Q: The target is a glyoxalase-like domain-containing protein from the Terrabacteria group, with this sequence: MSRPTINFASVTLDCPNQEALADFYTELLGWNKQRFDEEWLAVISPDEHICLLFQETEDYIQPVWPNEKGKQQQMTHLDFASTPNEKEAVKSHALACGATLASVQYSQDYTIFIDPVGHPFCISFFG

The starting design is an 87-residue minibinder: MLELVREYVAQLGAGPILRQLAIRWMLHFARRYGITEDEMREAFRRAREAAARGAYDSPLEAAIAKVRELRRRKRASTGMKPSKRRQ

Computed backbone of the complex, before any changes:
């Protein structure tokens, strides 16, 4: 019995302004931005294995992380990878692009950031 | 319509993810504005001509531009109000 074919295509991030958030991830990752029209904006890895899409939401409420009762919960986060010898350069780059450090960090092996619209994301430094 | 769009997009030199997104985008607007296969073929013909002239940065950019032009004409001729943007 063969499994039917289902392939990963993209992750969609909610945001108040798709261009601004797409520009953040384009600069952070060095990926390719592709605009199709007023709503369809993508940021695509150079090897085309990963695509980020952006859904503008009129009443956007930033997630709060770590969780606080009664506040918008973080649901899904992105994980990126780098190497241990680039840790300080990566942290400096992410901050220069507009990320902030999360108030809580658990390990020297990864760093938790907050993107400009409140999504937490991690960069792991495995080597 | 699906086969027409798939065959054309396959010729644009885009990788698999961008190709899928382009197909999805083109089909979305074809359904929304009642674009016929003949109209889409004409848009693709114009896109090939524009790409051959070097008018755009890539064949994909030419395709996007000509489908946008077709969408604009169909909106004007049908009197259809713009839909709420996809969210």
């Amino acid at each position: 019995m063969s499994r039917p074919t289902i392939n990963f295509a993209s992750v969609t991030l909610d945001c108040p302004n798709q261009e601004a958030l797409a520009d953040f991830y384009t600069e952070l990752l060095g990926w390719n931005k592709q605009r199709f029209d007023e709503e369809w904006l993508a940021v695509i890895s150079p090897d085309e294995h990963i695509c980020l899409l952006f859904q503008e939401t009129e009443d956007y409420i930033q997630p709060v992380w770590p969780n606080e009762k009664g506040k918008q919960q973080q649901m899904t986060h992105l994980d990126f990878a780098s190497t241990p010898n680039e840790k300080e350069a990566v942290k400096s780059h992410a901050l220069a692009c507009g990320a902030t450090l999360a108030s809580v960090q658990y390990s020297q092996d990864y760093t938790i950031f907050i993107d400009p619209v409140g999504h937490p994301f991690c960069i792991s430094f495995f080597g | 319509m699906l086969e027409l769009v798939r065959e054309y997009v396959a010729q644009l030199g885009a990788g698999p993810i961008l190709r899928q997104l382009a197909i999805r985008w083109m089909l979305h607007f074809a359904r929304r504005y009642g674009i016929t296969e003949d109209e889409m073929r004409e848009a693709f013909r114009r896109a090939r001509e524009a790409a051959a002239r070097g008018a755009y940065d890539s064949p994909l950019e030419a395709a996007i531009a000509k489908v946008r032009e077709l969408r604009r004409r169909k909106r004007a001729s049908t009197g259809m109000k713009p839909s709420k943007r996809r969210q």

What is the site like?

A: It spans strands bearing the target's hydrophobic Phe36, Trp40, Ile44 and Leu53, bordered by its acidic Asp37, Glu38, Glu39 and Glu48. All structures and outcomes here are computed, not measured. From here on, residues are the binder's unless marked as the target's.

Q: Does Glu61→Asn improve affinity in the first round?

A: No, predicted affinity is steady. Either helix 4 residue hydrogen-bonds to target Gln34, so the charge seems dispensable. The starting design remains the incumbent, the best so far, on which each round builds.

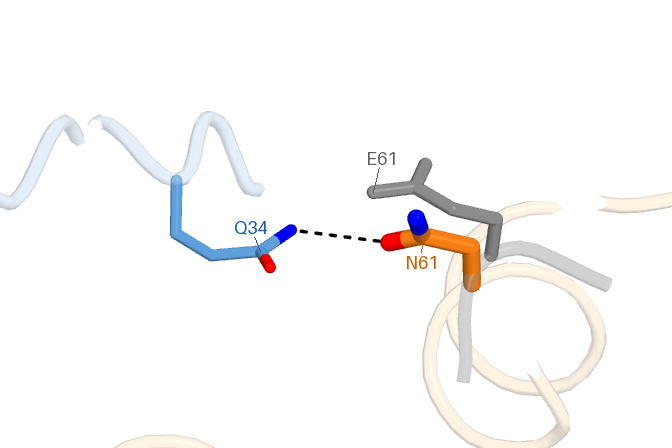
Glu61→Asn beside target Gln34, with the old side chain gray, the new one orange and target residues blue. In every panel, a dashed line is a polar contact in that particular model; the text follows the consensus of the predictions, so the two can differ.

Q: Which way does binding move with Ala14→Leu?

A: Upward: modelled binding improves, and Leu14 is kept. This loop residue grazes target Glu48 as alanine and has no stable contact as leucine. Elsewhere some contacts disappear, while Arg32 and Arg68 gain salt bridges to target Glu39 and Glu38, so the benefit may be indirect.

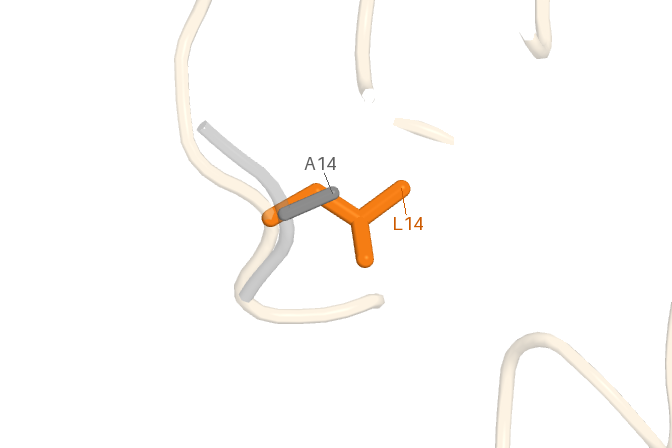
Ala14→Leu, with no target residue near enough to draw.

Q: Does Gly15→Asn damage the interface?

A: Yes, predicted binding suffers. Asparagine finds no lasting partner, and Ile17 and Leu18 lose their backbone hydrogen bonds to target Glu48. Glycine may allow a loop shape that positions the start of helix 2.

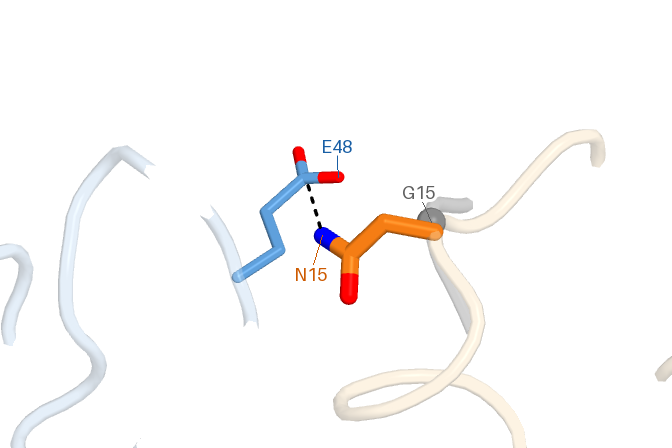
Gly15→Asn with target Glu48.

Q: Is the effect of Gly15→Tyr/Leu18→Met positive, negative or null?

A: Negative, by prediction. Tyr15 rests against target Glu48, and Met18 preserves packing with target Gln34 and Ile44, but the same backbone bonds vanish. Either mutation could be responsible.

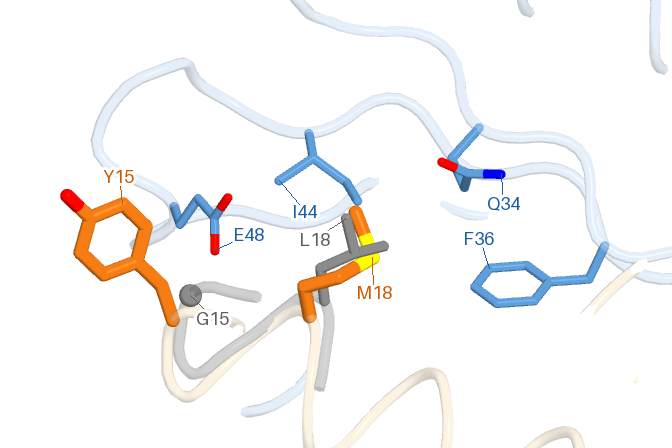
Gly15→Tyr/Leu18→Met with target Gln34, Phe36, Ile44 and Glu48.

Q: Does Ala22→Glu/Trp25→Tyr retain, exceed or fall short of the incumbent's binding?

A: It is predicted to fall far short, with no reliable bound arrangement. In the incumbent, both helix 2 residues touch target Phe36, and Trp25 also meets target Trp40 and hydrogen-bonds to target Asp37. Adding charge or shrinking the ring could disrupt this aromatic patch.

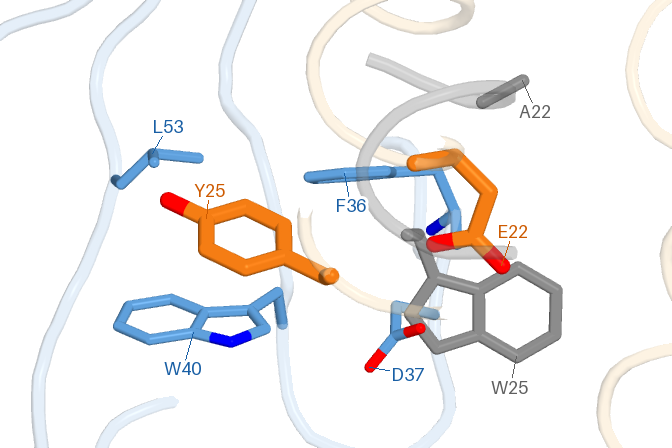
Ala22→Glu/Trp25→Tyr with target Phe36, Asp37, Trp40 and Leu53.

Q: Does His28→Phe/Phe29→Met improve affinity?

A: No, computed affinity is about the same, so the incumbent stays. Either ring at position 28 lies against target Trp40, and position 29 only brushes target Asp37 before and after.

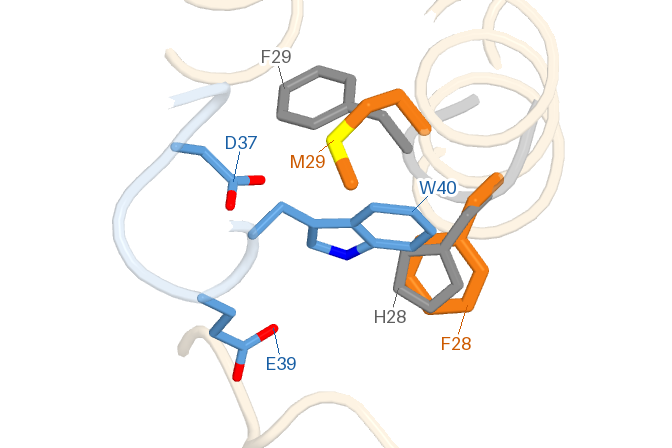
His28→Phe/Phe29→Met with target Asp37, Glu39 and Trp40.

Q: In which direction does Phe29→Val/Ser77→Glu shift binding?

A: No real shift is predicted, and the pair is set aside. Val29 stays marginal to target Asp37, while position 77 in helix 4 makes no persistent contact either way.

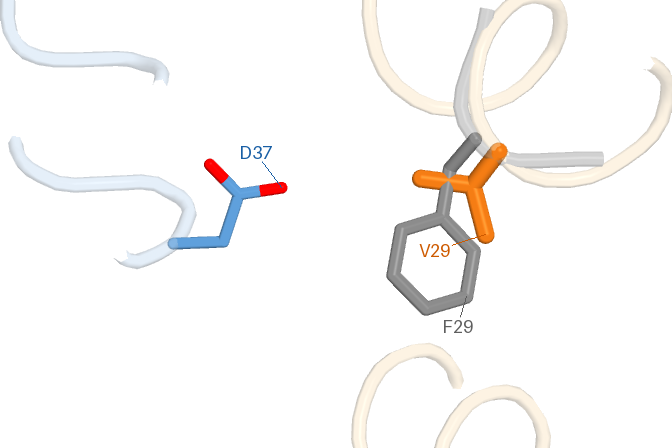
Phe29→Val with target Asp37.

Q: Does Trp25→Tyr alone harm the interface?

A: Yes, modelled binding suffers severely, and the binder again cannot be placed with confidence, even with Ala22 intact. Tyrosine probably cannot reproduce the larger indole's reach across target Phe36 and Trp40 together with its hydrogen bond to target Asp37.

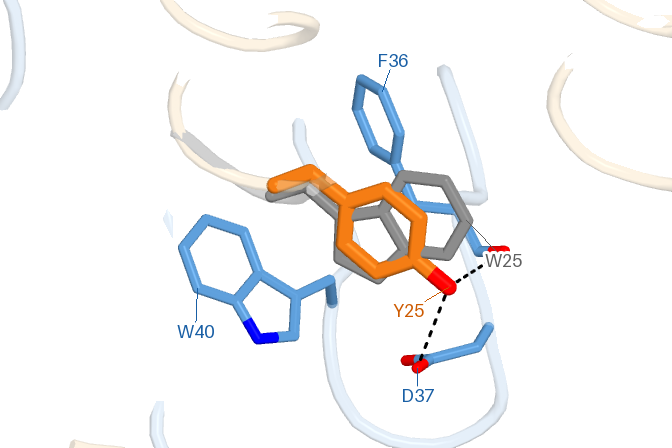
Trp25→Tyr with target Phe36, Asp37 and Trp40.

Q: Is Ile17→Ala/Arg71→Lys positive, negative or null for affinity?

A: Strongly positive in the predictions, and both join the incumbent. Ile17 lay against target Glu48 and His49; Ala17 nestles among target Ala9, His49 and Ile50. Ala17 and Leu18 now hydrogen-bond backbone to backbone with target Glu48, and Gly15 bonds to it too. Lys71 preserves the salt bridge to target Glu38. The smaller residue plausibly lets helix 2 settle closer, though neither mutation is tested alone.

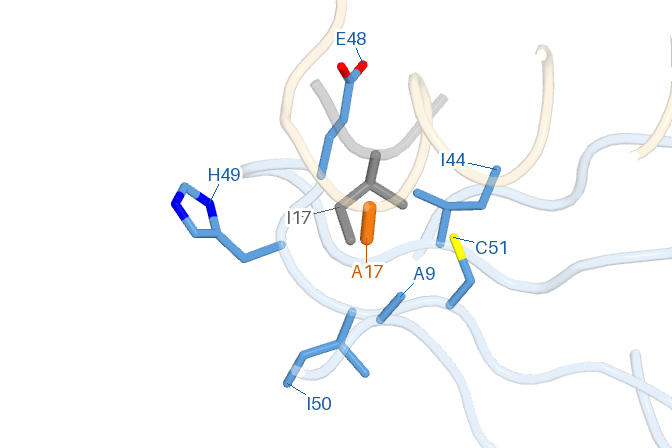
Ile17→Ala with target Ala9, Ile44, Glu48, His49, Ile50 and Cys51.

Q: How does Leu18→Arg/Arg68→Asn compare with the incumbent?

A: Its predicted binding falls short. Arg18 adds a hydrogen bond to target Gln34 and a salt bridge to target Glu48, while Asn68 reaches the backbone of target Phe36. However, Gly15 loses its bond and Ala17 some packing, suggesting a poorer fit for the helix tip.

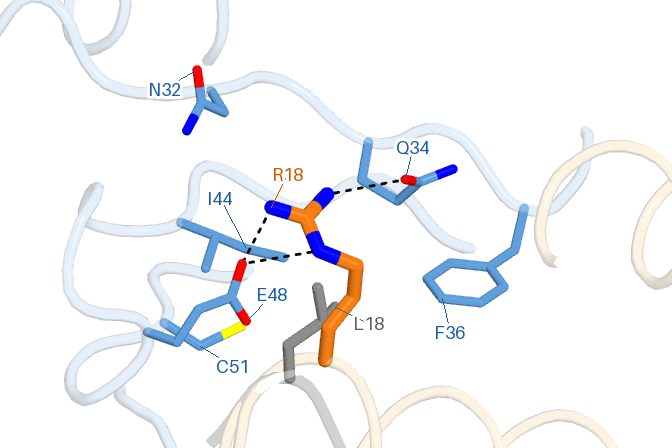
Leu18→Arg with target residues including Gln34, Ile44 and Glu48.

Q: Which way does Leu18→Asp/Ser83→Tyr take binding?

A: Sharply downward in the model, leaving no trustworthy pose. Leu18 had packed against target Ile44 and Glu48, a hydrophobic and acidic setting that should suit aspartate poorly. Ser83, in the tail, only skimmed target Glu39, but its mutation may contribute.

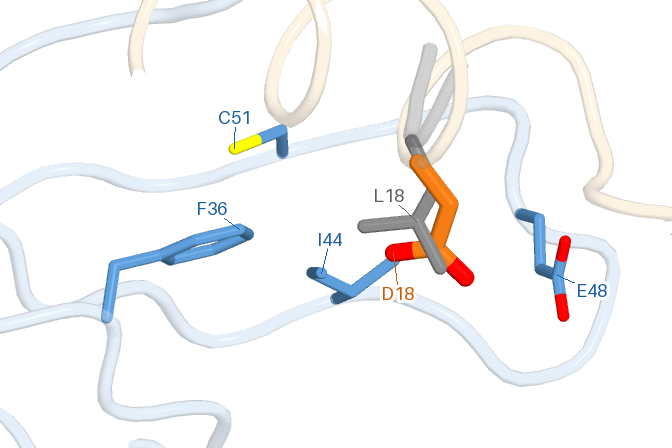
Leu18→Asp with target Phe36, Ile44, Glu48 and Cys51.

Q: Does Gly15→Lys/Arg24→Ala damage the interface?

A: Yes, binding is expected to suffer greatly. Lys15 still bonds to target Glu48 and Ala24 still touches target Trp40, but Leu18 loses its backbone pairing. An altered loop or reduced cover of the tryptophan could each matter.

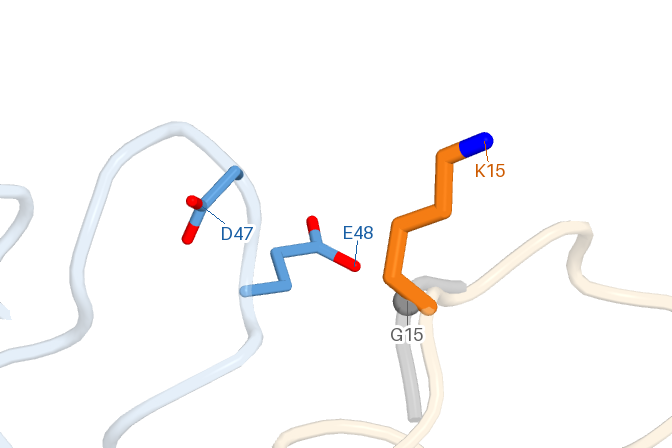
Gly15→Lys with target Asp47 and Glu48.

Q: What is the effect of Arg24→Lys/Leu60→Glu on affinity?

A: Negative, as computed. Lys24 maintains contact with target Trp40. Position 60 in helix 4, once scarcely touching target Gln34, now puts an acid near target Glu48, and Glu61 loses its hydrogen bond. Repulsion is a plausible cause, though not an isolated one.

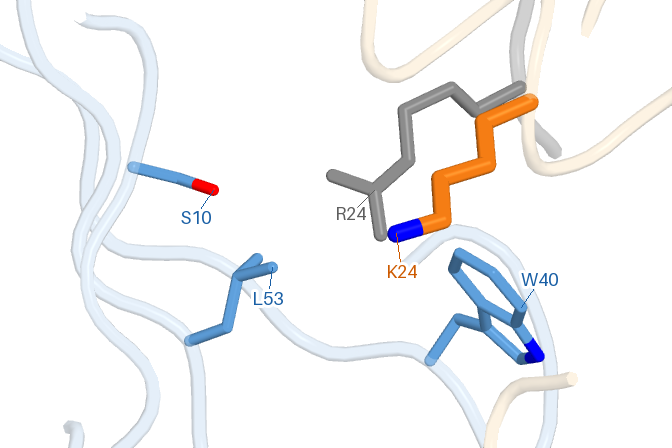
Arg24→Lys with target Ser10, Trp40 and Leu53.

Q: Does Phe29→Val/Arg68→Asn match, exceed or trail the incumbent?

A: It exceeds it in predicted binding, and both are kept. Position 68 trades packing against target Asp37 for a hydrogen bond to the backbone of target Phe36, a job suited to a short amide. Lys71 and Arg75 gain salt bridges to target Asp37 and Glu38. Val29 remains peripheral, but the two contributions cannot be separated.

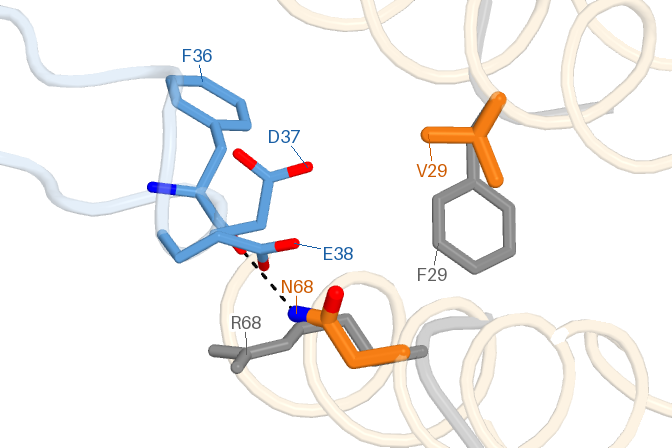
Phe29→Val/Arg68→Asn with target Phe36, Asp37 and Glu38.

Q: Does Ala17→Val/Ser83→Asp improve affinity?

A: No, predicted affinity drops. Val17 touches target Cys51 but no longer target Ala9, and Leu18 loses its backbone bond. Asp83 keeps its bond to target Glu39 while bringing like charges together. Both crowding and repulsion may contribute.

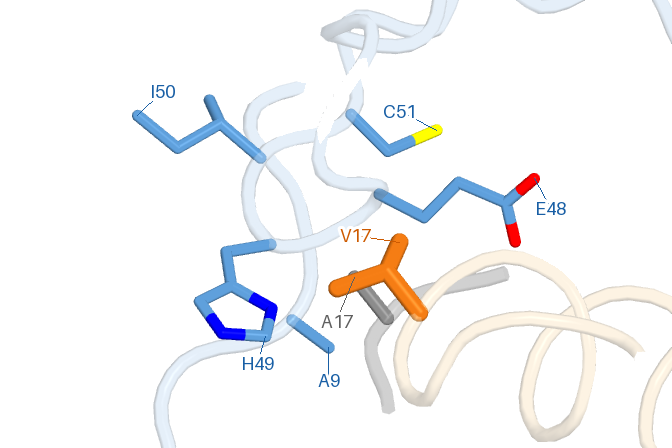
Ala17→Val with target Ala9, Glu48, His49, Ile50 and Cys51.

Q: In which direction does Ile64→Phe move binding?

A: Downward, in the model. Both side chains pack from helix 4 against target Gln34 and Phe36, so the contacts do not explain the decline.

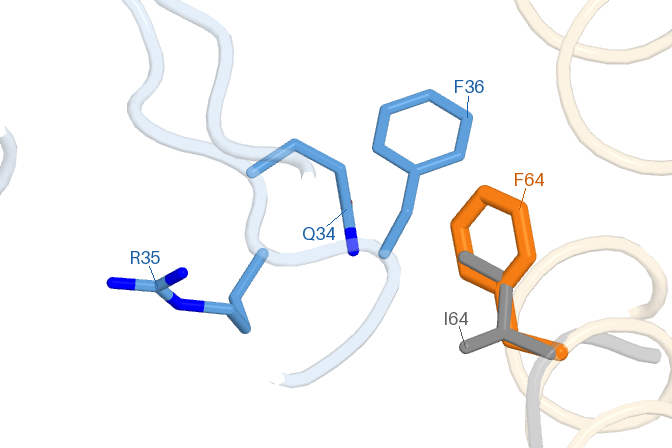
Ile64→Phe with target Gln34, Arg35 and Phe36.

Q: Does Leu18→Arg by itself hurt the interface?

A: Yes, computed binding suffers. Arginine again makes polar contacts with target Gln34 and Glu48, but Gly15 loses its hydrogen bond, Pro16 leaves target His49 and Ala17 leaves target Ala9. The added salt bridge apparently cannot repay that disruption.

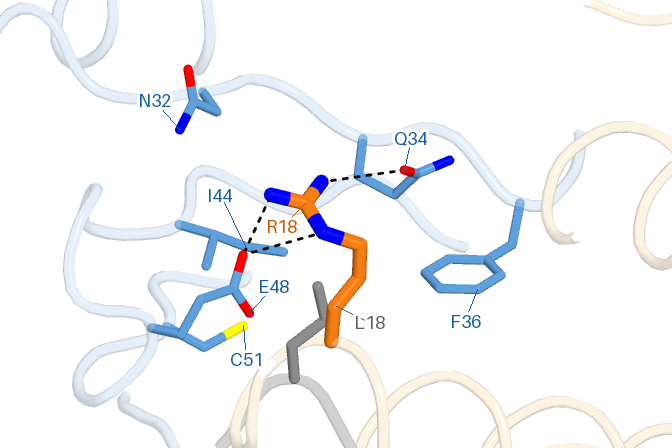
Leu18→Arg with target residues including Gln34, Phe36, Ile44 and Glu48.

Q: Which design is best overall?

A: The one carrying Ala14→Leu/Ile17→Ala/Phe29→Val/Arg68→Asn/Arg71→Lys. Its interface is confidently modelled, and it is predicted to bind far better than the start: MLELVREYVAQLGLGPALRQLAIRWMLHVARRYGITEDEMREAFRRAREAAARGAYDSPLEAAIAKVNELKRRKRASTGMKPSKRRQ

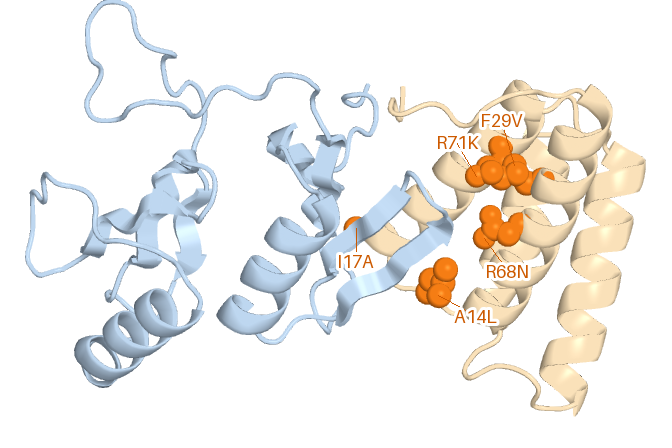
The final complex, with the target pale blue, the binder pale orange and side chains that differ from the start as orange spheres.

Q: What does this target want from a binder?

A: The predictions favor a compact helix tip of Gly15, small Ala17 and hydrophobic Leu18, hydrogen-bonded through its backbone to target Glu48. Leucine helps at 14, apparently indirectly. Trp25 anchors the patch around target Phe36 and Trp40, flanked by Leu21, Arg24, a ring at 28 and Ile64. Along helix 4, the favored design pairs Asn68 with the target's backbone and basic Lys71 and Arg75 with its acidic edge. Positions 29 and 61 appear tolerant.

The predictions argue against replacing Gly15, putting tyrosine at 25, charge at 18 or phenylalanine at 64. More tentatively, since the evidence comes from paired mutations, they disfavor bulk at 17 and acids at 60 or 83, near the target's own.